# An antibody Fv against ParE, edit by edit

The surface covered here belongs to ParE, a plasmid stabilization system protein from Micrococcales. It takes in the amino terminus, the strand that follows, parts of two helices and an acidic loop. Every structure and binding outcome below comes from computation, not experiment.

Target sequence: MTLRVGFHPDAVRELDDAIQWYDQGGQLRGARFRTDVNRVIDRLLEWPESAETIPDAPAGRVFRHAKVPHSHYRLVYYLTDEAVKIVAIAHERRMPLYWSGRD

Starting Fv: VH: QVQLQQPGAELVKPGASVKLSCKASGYPFREKDMNWVKQRPGQGLEWIGNILPVIEHIHYNEKFKNKATLTVDTSSSTAYMQLSSLTSDDSAVYYCANIEFDTAYWGQGTLVTVSA VL: DIVMTQAAPSVPVTPGESVSISCRSSKSLLGPKGKIFLYWFLQRPGQSPQLLIYRISNRFSGVPDRFSGSGSGTAFTLRISRVEAEDVGVYYCLQDIEFPLTFGAGTKLELK

In silico complex, binder last:
């Protein structure tokens, strides 16, 4: 079965913000971040349950996170029947579980 | 109201390329897959591939990976498909379509005619 | 690739009759959490396809309740009760469980 990729609107905004921040250090840095995000997503589509689970998340779902290489960000996601649902592009210094109300 | 606007027709010569457009409105373009589908005259539907605009993540049908190139311009909410090295077999209607878990919306299609 | 087979290329019908259109898949469309990834589209003459049924039995918004879908992992049926003139067109099944997405060859509904 082939999973799709879904983004929560807040995760889209966080992705844009991260790319823009890296672009301040040069156009290649934002593009490389997007490429690394894509690579992580490809790995998750092949191995959806490979990333570390996040304990103590409410709502009865299993949330996982995967590091984006060469960055201070992690993809936070859960799985549905049809998709890898990306709920956050979370900077490592943000409050734990700040995304936990996202569906 | 979801709308996918496509030009009605393109007339092209064999060996050339054409870039087809699909302008989307009425839904969050960046967050949803855009699919492309081929239909030859009087024939069925063939899926070419899709693209997720927010990260430009693409899947191609193996049959079309050397024929079609999918791109997007998120600033104008427009998806593109370039068809290369055109032959008469490429003469068809090409649809863009948003096909999701519980919804689907189609453009009106672009008729591509490849003639000498 | 998953082959989708619609064995009947056309089905003649008298207005007011009920009809069934069949589709079979070469592989189960049952996902691991029990959903079946089978979709039905109608393409009326001169128009683009439109969604009728998603995930085997769910009617899309605005689709009349005379359309219903049923089936199991590899065999699927679209039922149209009390066919109307506006139902004329080609009906396609689509599987969306794996890439490439694949359609059946279509079944043309024709008025007698």
């Amino acid at each position: 079965m082939t999973l799709r990729v879904g983004f929560h609107p807040d995760a889209v905004r966080e992705l844009d913000d991260a790319i823009q921040w890296y672009d301040q250090g040069g156009q290649l840095r934002g593009a490389r971040f997007r490429t690394d995000v894509n690579r992580v997503i490809d790995r998750l589509l092949e191995w959806p349950e490979s990333a570390e689970t996040i304990p103590d998340a409410p709502a009865g779902r299993v949330f996982r996170h995967a590091k984006v290489p060469h960055s201070h960000y992690r993809l936070v996601y859960y799985l549905t029947d049809e998709a890898v649902k990306i709920v956050a592009i979370a900077h490592e210094r943000r409050m734990p579980l700040y995304w936990s109300g996202r569906d | 109201q979801v709308q996918l606007q496509q030009p009605g027709a393109e007339l092209v010569k064999p060996g050339a390329s054409v870039k087809l457009s699909c302008k989307a409105s009425g839904y969050p373009f960046r967050e949803k897959d855009m699919n492309w589908v081929k239909q030859r005259p009087g024939q069925g539907l063939e899926w070419i591939g899709n693209i997720l605009p927010v990260i430009e993540h693409i899947h191609y049908n193996e049959k079309f990976k050397n024929k079609a190139t999918l791109t997007v311009d998120t600033s104008s909410s427009t998806a593109y498909m370039q068809l290369s090295s055109l032959t008469s077999d490429d003469s068809a209607v090409y649809y863009c379509a948003n096909i999701e878990f519980d919804t689907a919306y189609w453009g009106q299609g672009t008729l591509v005619t490849v003639s000498a | 690739d998953i082959v989708m087979t619609q064995a009947a290329p056309s089905v003649p019908v008298t207005p007011g009759e009920s009809v069934s259109i069949s589709c079979r898949s070469s592989k189960s469309l049952l996902g691991p959490k029990g959903k079946i990834f089978l979709y039905w589209f109608l393409q009326r003459p001169g128009q683009s396809p439109q969604l009728l049924i998603y995930r085997i039995s769910n009617r899309f918004s605005g689709v009349p309740d005379r359309f219903s879908g049923s089936g199991s992992g590899t065999a699927f049926t679209l039922r149209i009760s009390r066919v109307e003139a506006e139902d004329v067109g080609v009906y396609y099944c689509l599987q969306d469980i794996e890439f490439p997405l694949t359609f059946g060859a279509g079944t043309k509904l024709e008025l007698k």

Numbering is sequential along each chain, and binder residues are marked HC (heavy chain) or LC (light chain). Initially, the HC CDR-H2 loop lies against target Val5, Phe7 and Val12, while the LC meets Met1, Thr2, Asp81 and Glu82. Both chains reach target Arg4. Each variant is built on and compared with the working design, the best one so far.

## 1. HC R30Y, LC D96A and LC F99N

Together, HC R30Y, LC D96A and LC F99N greatly weaken predicted binding. HC Arg30 pairs with target Asp16, LC Asp96 pairs with Arg4, and LC Phe99 rests on Thr2 and Arg4. The replacements remove charge and nonpolar surface at once, and the variant has no reliable placement, so no single edit can be blamed.

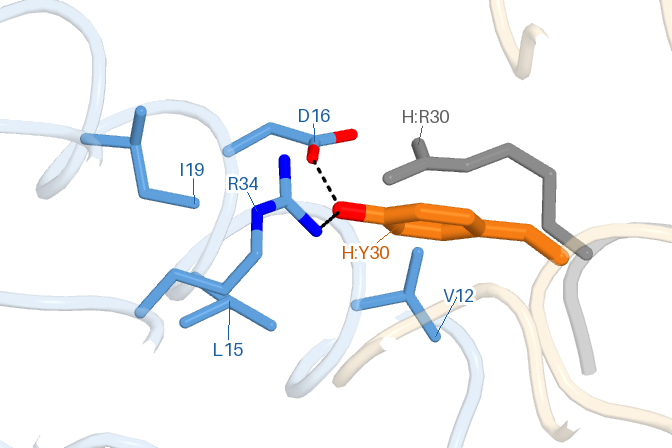
HC R30Y near Val12, Asp16 and Arg34, with the old side chain gray, the new one orange and target residues blue. The close-ups each come from a single predicted structure, whose polar contacts are dashed; the discussion ignores those that don't recur across predictions.

## 2. LC E98D

With LC E98D, the modelled hold is neither tighter nor looser. In CDR-L3, the glutamate only grazes target Thr2, whereas the shorter aspartate hydrogen-bonds to it. That bond apparently adds little, and LC Glu98 stays.

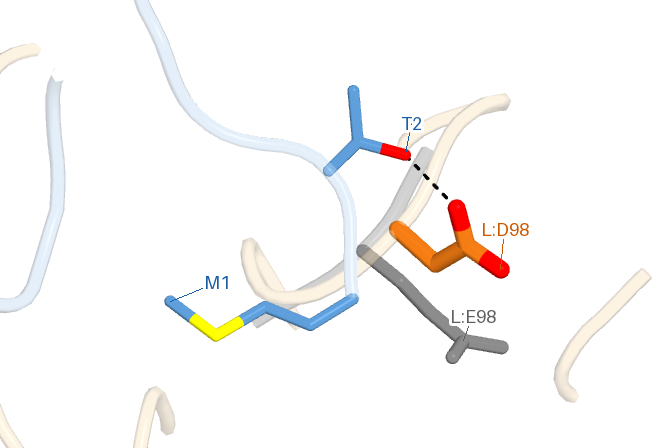
LC E98D beside target Met1 and Thr2.

## 3. LC K33E and LC F37Q

The variant with LC K33E and LC F37Q is predicted to bind far worse. In CDR-L1, LC Lys33 lies against target Asp81, and LC Phe37 against Met1 and Glu82. No dependable pose emerges. Either an acid facing the acidic loop or the loss of the ring could be responsible.

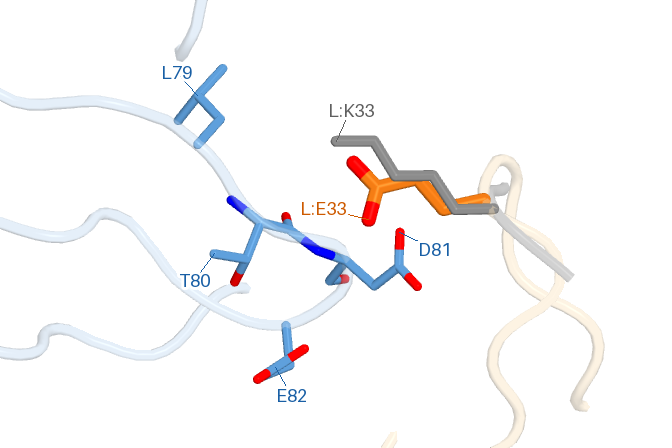
LC K33E near target Asp81 and Glu82, with the variant laid onto the earlier design's pose.

## 4. HC L52P, LC F37L and LC E98D

Modelling suggests that HC L52P, LC F37L and LC E98D together cost much affinity. The binding geometry becomes uncertain. Since LC E98D is neutral alone, suspicion falls on the others. Proline may distort CDR-H2 where HC Leu52 covers target Val5 and Phe7, and leucine offers Met1 less surface than LC Phe37 does.

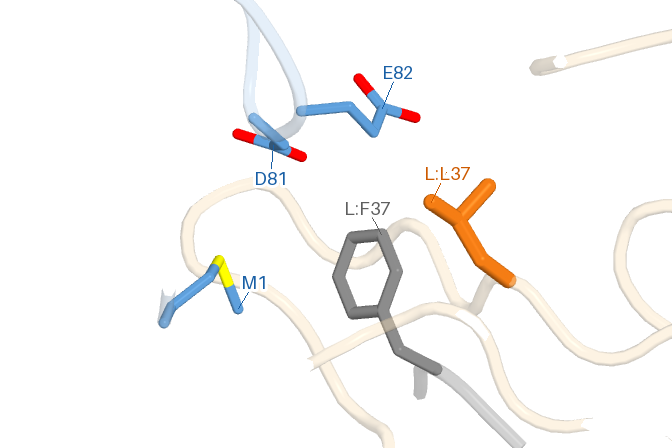
LC F37L near target Met1, Asp81 and Glu82.

## 5. HC V54D and HC F101Y

HC V54D with HC F101Y sharply weakens computed binding. HC Val54 sits on target Phe7 and Val12, and HC Phe101, in CDR-H3, on Glu82. Burying a carboxylate against hydrophobic residues looks costlier than adding a hydroxyl, but with paired edits and no trustworthy pose, that remains an inference.

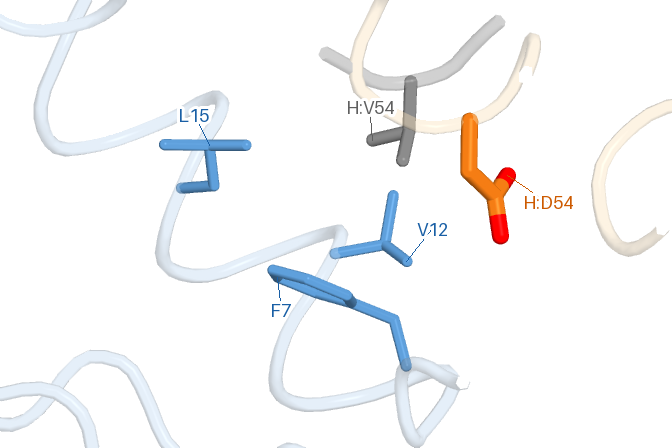
HC V54D facing target Phe7, Val12 and Leu15.

## 6. HC D33N and LC I97W

The edits are HC D33N and LC I97W, and the predicted hold is looser. Asparagine cannot keep the salt bridge from HC Asp33 to target Arg4. Tryptophan may crowd the spot where LC Ile97 touches Met1 and bonds to the Thr2 backbone. The variant's placement is too uncertain to tell which matters.

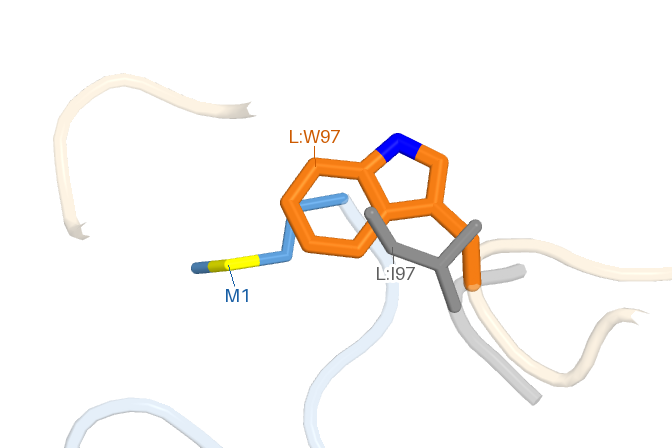
LC I97W beside target Met1.

## 7. LC E98A

The LC E98A variant is expected to bind far worse. It has no convincing pose, although LC Glu98 hardly reaches target Thr2, so the contacts do not explain the loss. Because aspartate is tolerated, the carboxylate may matter indirectly, perhaps by supporting the shape of CDR-L3.

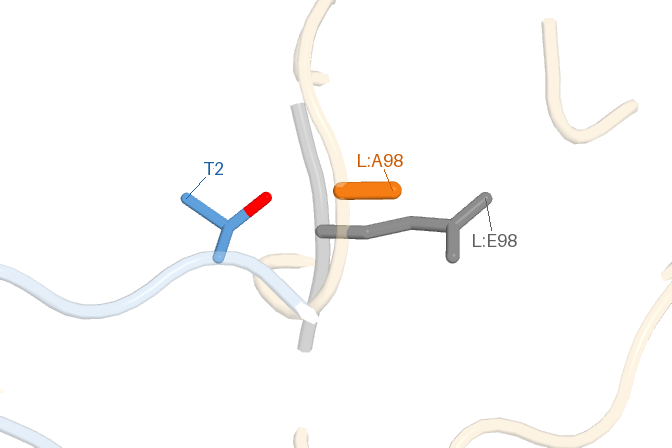
LC E98A beside target Thr2.

## 8. LC G31E and LC F37E

Upon LC G31E and LC F37E, the binder loses much of its modelled affinity. LC Gly31 just brushes target Met1, while LC Phe37 covers Met1 and Glu82. The complex is poorly defined, plausibly because the new acids repel Asp81 and Glu82. The starting sequence remains the working design.

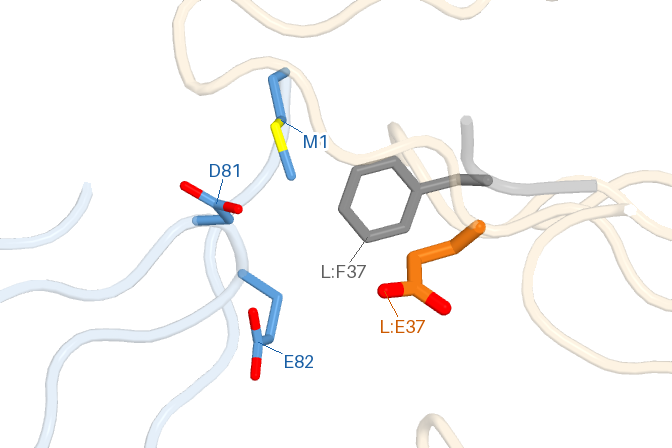
LC F37E near target Met1, Asp81 and Glu82, with the variant laid onto the earlier design's pose.

## 9. HC E31L

HC E31L strengthens predicted binding. In CDR-H1, the glutamate lies against target Pro9 and Val12; leucine keeps only Val12, while LC Phe37 gains contact with Asp81. The benefit probably comes from taking a charge off a nonpolar patch. This variant becomes the working design.

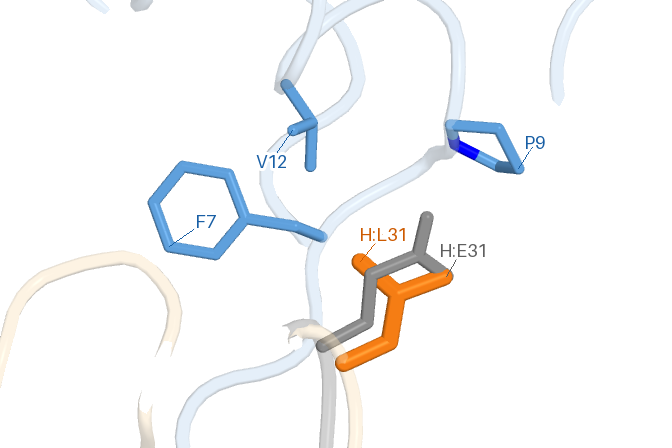
HC E31L near target Phe7, Pro9 and Val12.

## 10. LC F99L

With LC F99L, the computed hold is tighter. Leucine keeps the packing and backbone hydrogen bond to target Thr2 but gives up the ring's contact with Arg4. LC Lys33 and LC Lys35 now form salt bridges with Asp81, which loses its backbone bond with LC Lys33 and its contact with LC Phe37. The smaller side chain may let the LC settle more favorably, and the edit is kept.

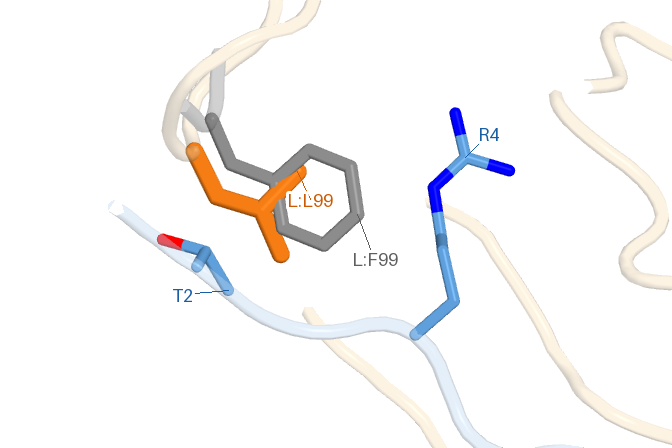
LC F99L beside target Thr2 and Arg4.

## 11. LC G31T

The LC G31T variant is predicted to bind about the same. Unlike glycine, threonine presses against target Met1 and hydrogen-bonds to Asp81. However, LC Lys33 and LC Lys35 lose their salt bridges to Asp81, as does HC Asp33 to Arg4. Gains and losses seem to cancel, and LC Gly31 stays.

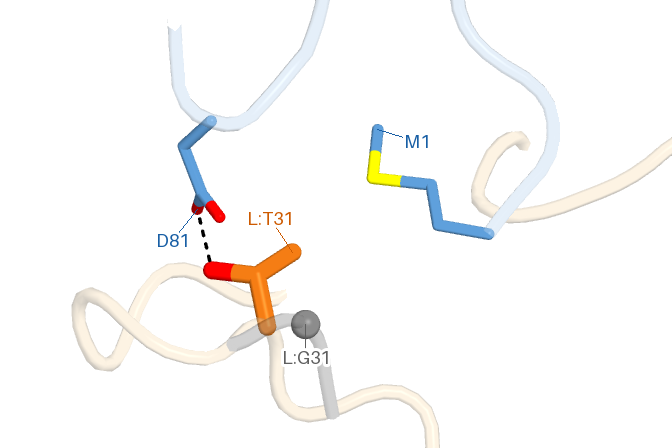
LC G31T near target Met1 and Asp81.

## 12. HC I55V, HC F101S and LC I97Y

Modelling suggests that the binder gains affinity with HC I55V, HC F101S and LC I97Y. HC Val55 keeps target Phe7 and the backbone bond to Asn38, trading packing on Leu15 and Asn38 for Ile41. HC Ser101 largely withdraws from Glu82, and LC Tyr97 preserves the Met1 and Thr2 contacts.

Elsewhere, HC Glu56 gains a salt bridge to Arg34, while LC Lys33 loses its bridge to Asp81. Credit cannot be divided among the edits, and all three enter the working design.

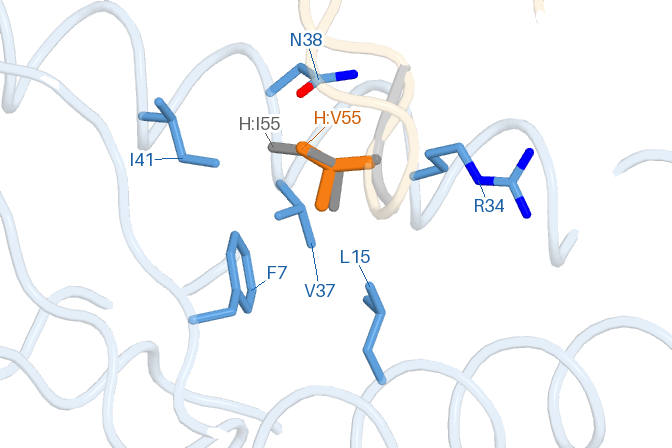
HC I55V among target Phe7, Leu15, Asn38 and Ile41.

## 13. LC Y97F

LC Y97F leaves predicted binding essentially as it is. Both rings rest on target Met1, and the backbone bond to Thr2 persists. The hydroxyl appears dispensable, but the working design keeps tyrosine.

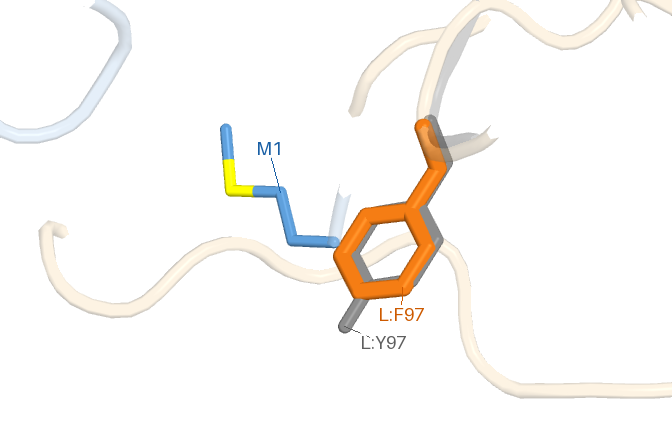
LC Y97F beside target Met1.

## 14. LC D96T and LC L101Y

The edits are LC D96T and LC L101Y, and the modelled hold is tighter. LC Thr96 gives up the salt bridge to target Arg4, and LC Tyr101 only skims that arginine, where leucine had no lasting target contact.

Arg4 instead changes partners, leaving HC Asp33 for a salt bridge with HC Glu100 and a hydrogen bond with LC Tyr39. HC Ser101 also bonds to Glu82, while HC Val55 loses Ile41. This rearranged polar network probably explains the gain, and both edits are carried forward.

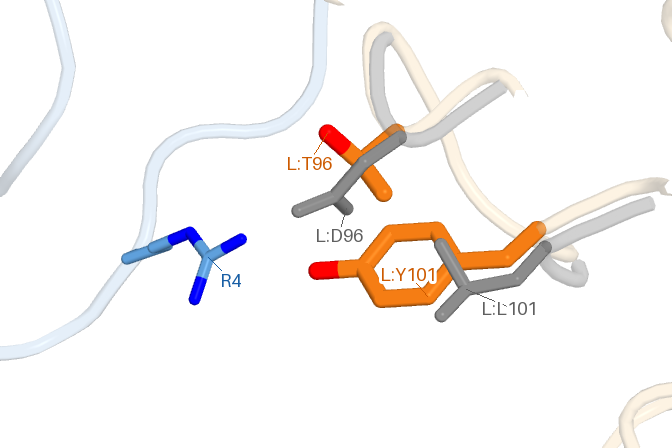
LC D96T and LC L101Y around target Arg4.

## 15. LC Y97R

The LC Y97R variant is expected to bind far worse. Arginine keeps the target Met1 packing and Thr2 backbone bond. LC Pro32 loses Met1 and HC Leu31 closes on Val12, shifts that hardly account for such a drop. A positive charge may suit Met1 less well than a neutral ring, so tyrosine stays.

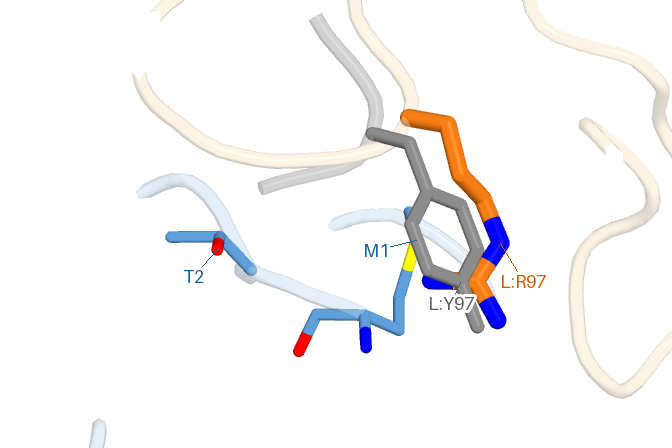
LC Y97R beside target Met1 and Thr2.

## 16. HC L31Y and LC K35Y

With HC L31Y and LC K35Y, computed affinity falls steeply. HC Tyr31 packs against target Val12, which leucine by now only grazes. LC Tyr35 still touches Asp81 but loses the lysine's salt bridges to Asp81 and Glu82. The missing charge is the likelier cause, though neither edit is tested alone, and neither is kept.

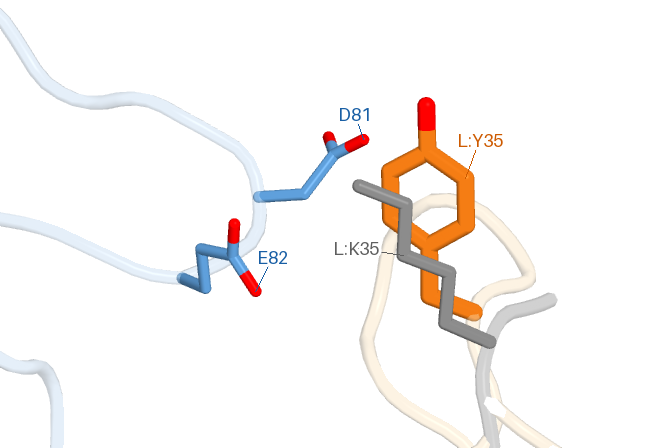
LC K35Y facing target Asp81 and Glu82.

## The final design

Variant 14 is the best overall, with a confidently modelled interface and far better predicted binding than the start. It carries HC E31L, I55V and F101S, and LC D96T, I97Y, F99L and L101Y.

Final Fv: VH: QVQLQQPGAELVKPGASVKLSCKASGYPFRLKDMNWVKQRPGQGLEWIGNILPVVEHIHYNEKFKNKATLTVDTSSSTAYMQLSSLTSDDSAVYYCANIESDTAYWGQGTLVTVSA VL: DIVMTQAAPSVPVTPGESVSISCRSSKSLLGPKGKIFLYWFLQRPGQSPQLLIYRISNRFSGVPDRFSGSGSGTAFTLRISRVEAEDVGVYYCLQTYELPYTFGAGTKLELK

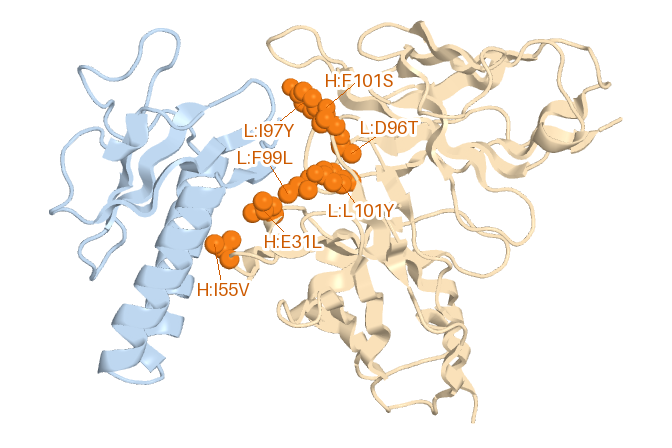
The final complex, with the target pale blue, the binder pale orange and side chains that differ from the start as orange spheres.

## What ParE wants from a binder

The predictions favor nonpolar side chains at HC 52, 54 and 55 over target Val5, Phe7 and Val12, with leucine rather than glutamate at HC 31. Around that patch, the best model pairs HC Arg30 with Asp16, HC Glu56 with Arg34 and HC His57 with Asp42.

At the target's amino terminus, they favor a neutral ring at LC 97 and leucine at LC 99, both bonding to Thr2 through their backbones, plus an acid at LC 98. Target Arg4 is well served by HC Glu100 and LC Tyr39, and the acidic loop by LC Lys35 and HC Ser101.

The clearest things to avoid are arginine at LC 97 and alanine at LC 98. Combined edits also argue, less directly, against new acids in CDR-L1, charge or proline in the hydrophobic part of CDR-H2, and replacing LC Lys35 or LC Phe37.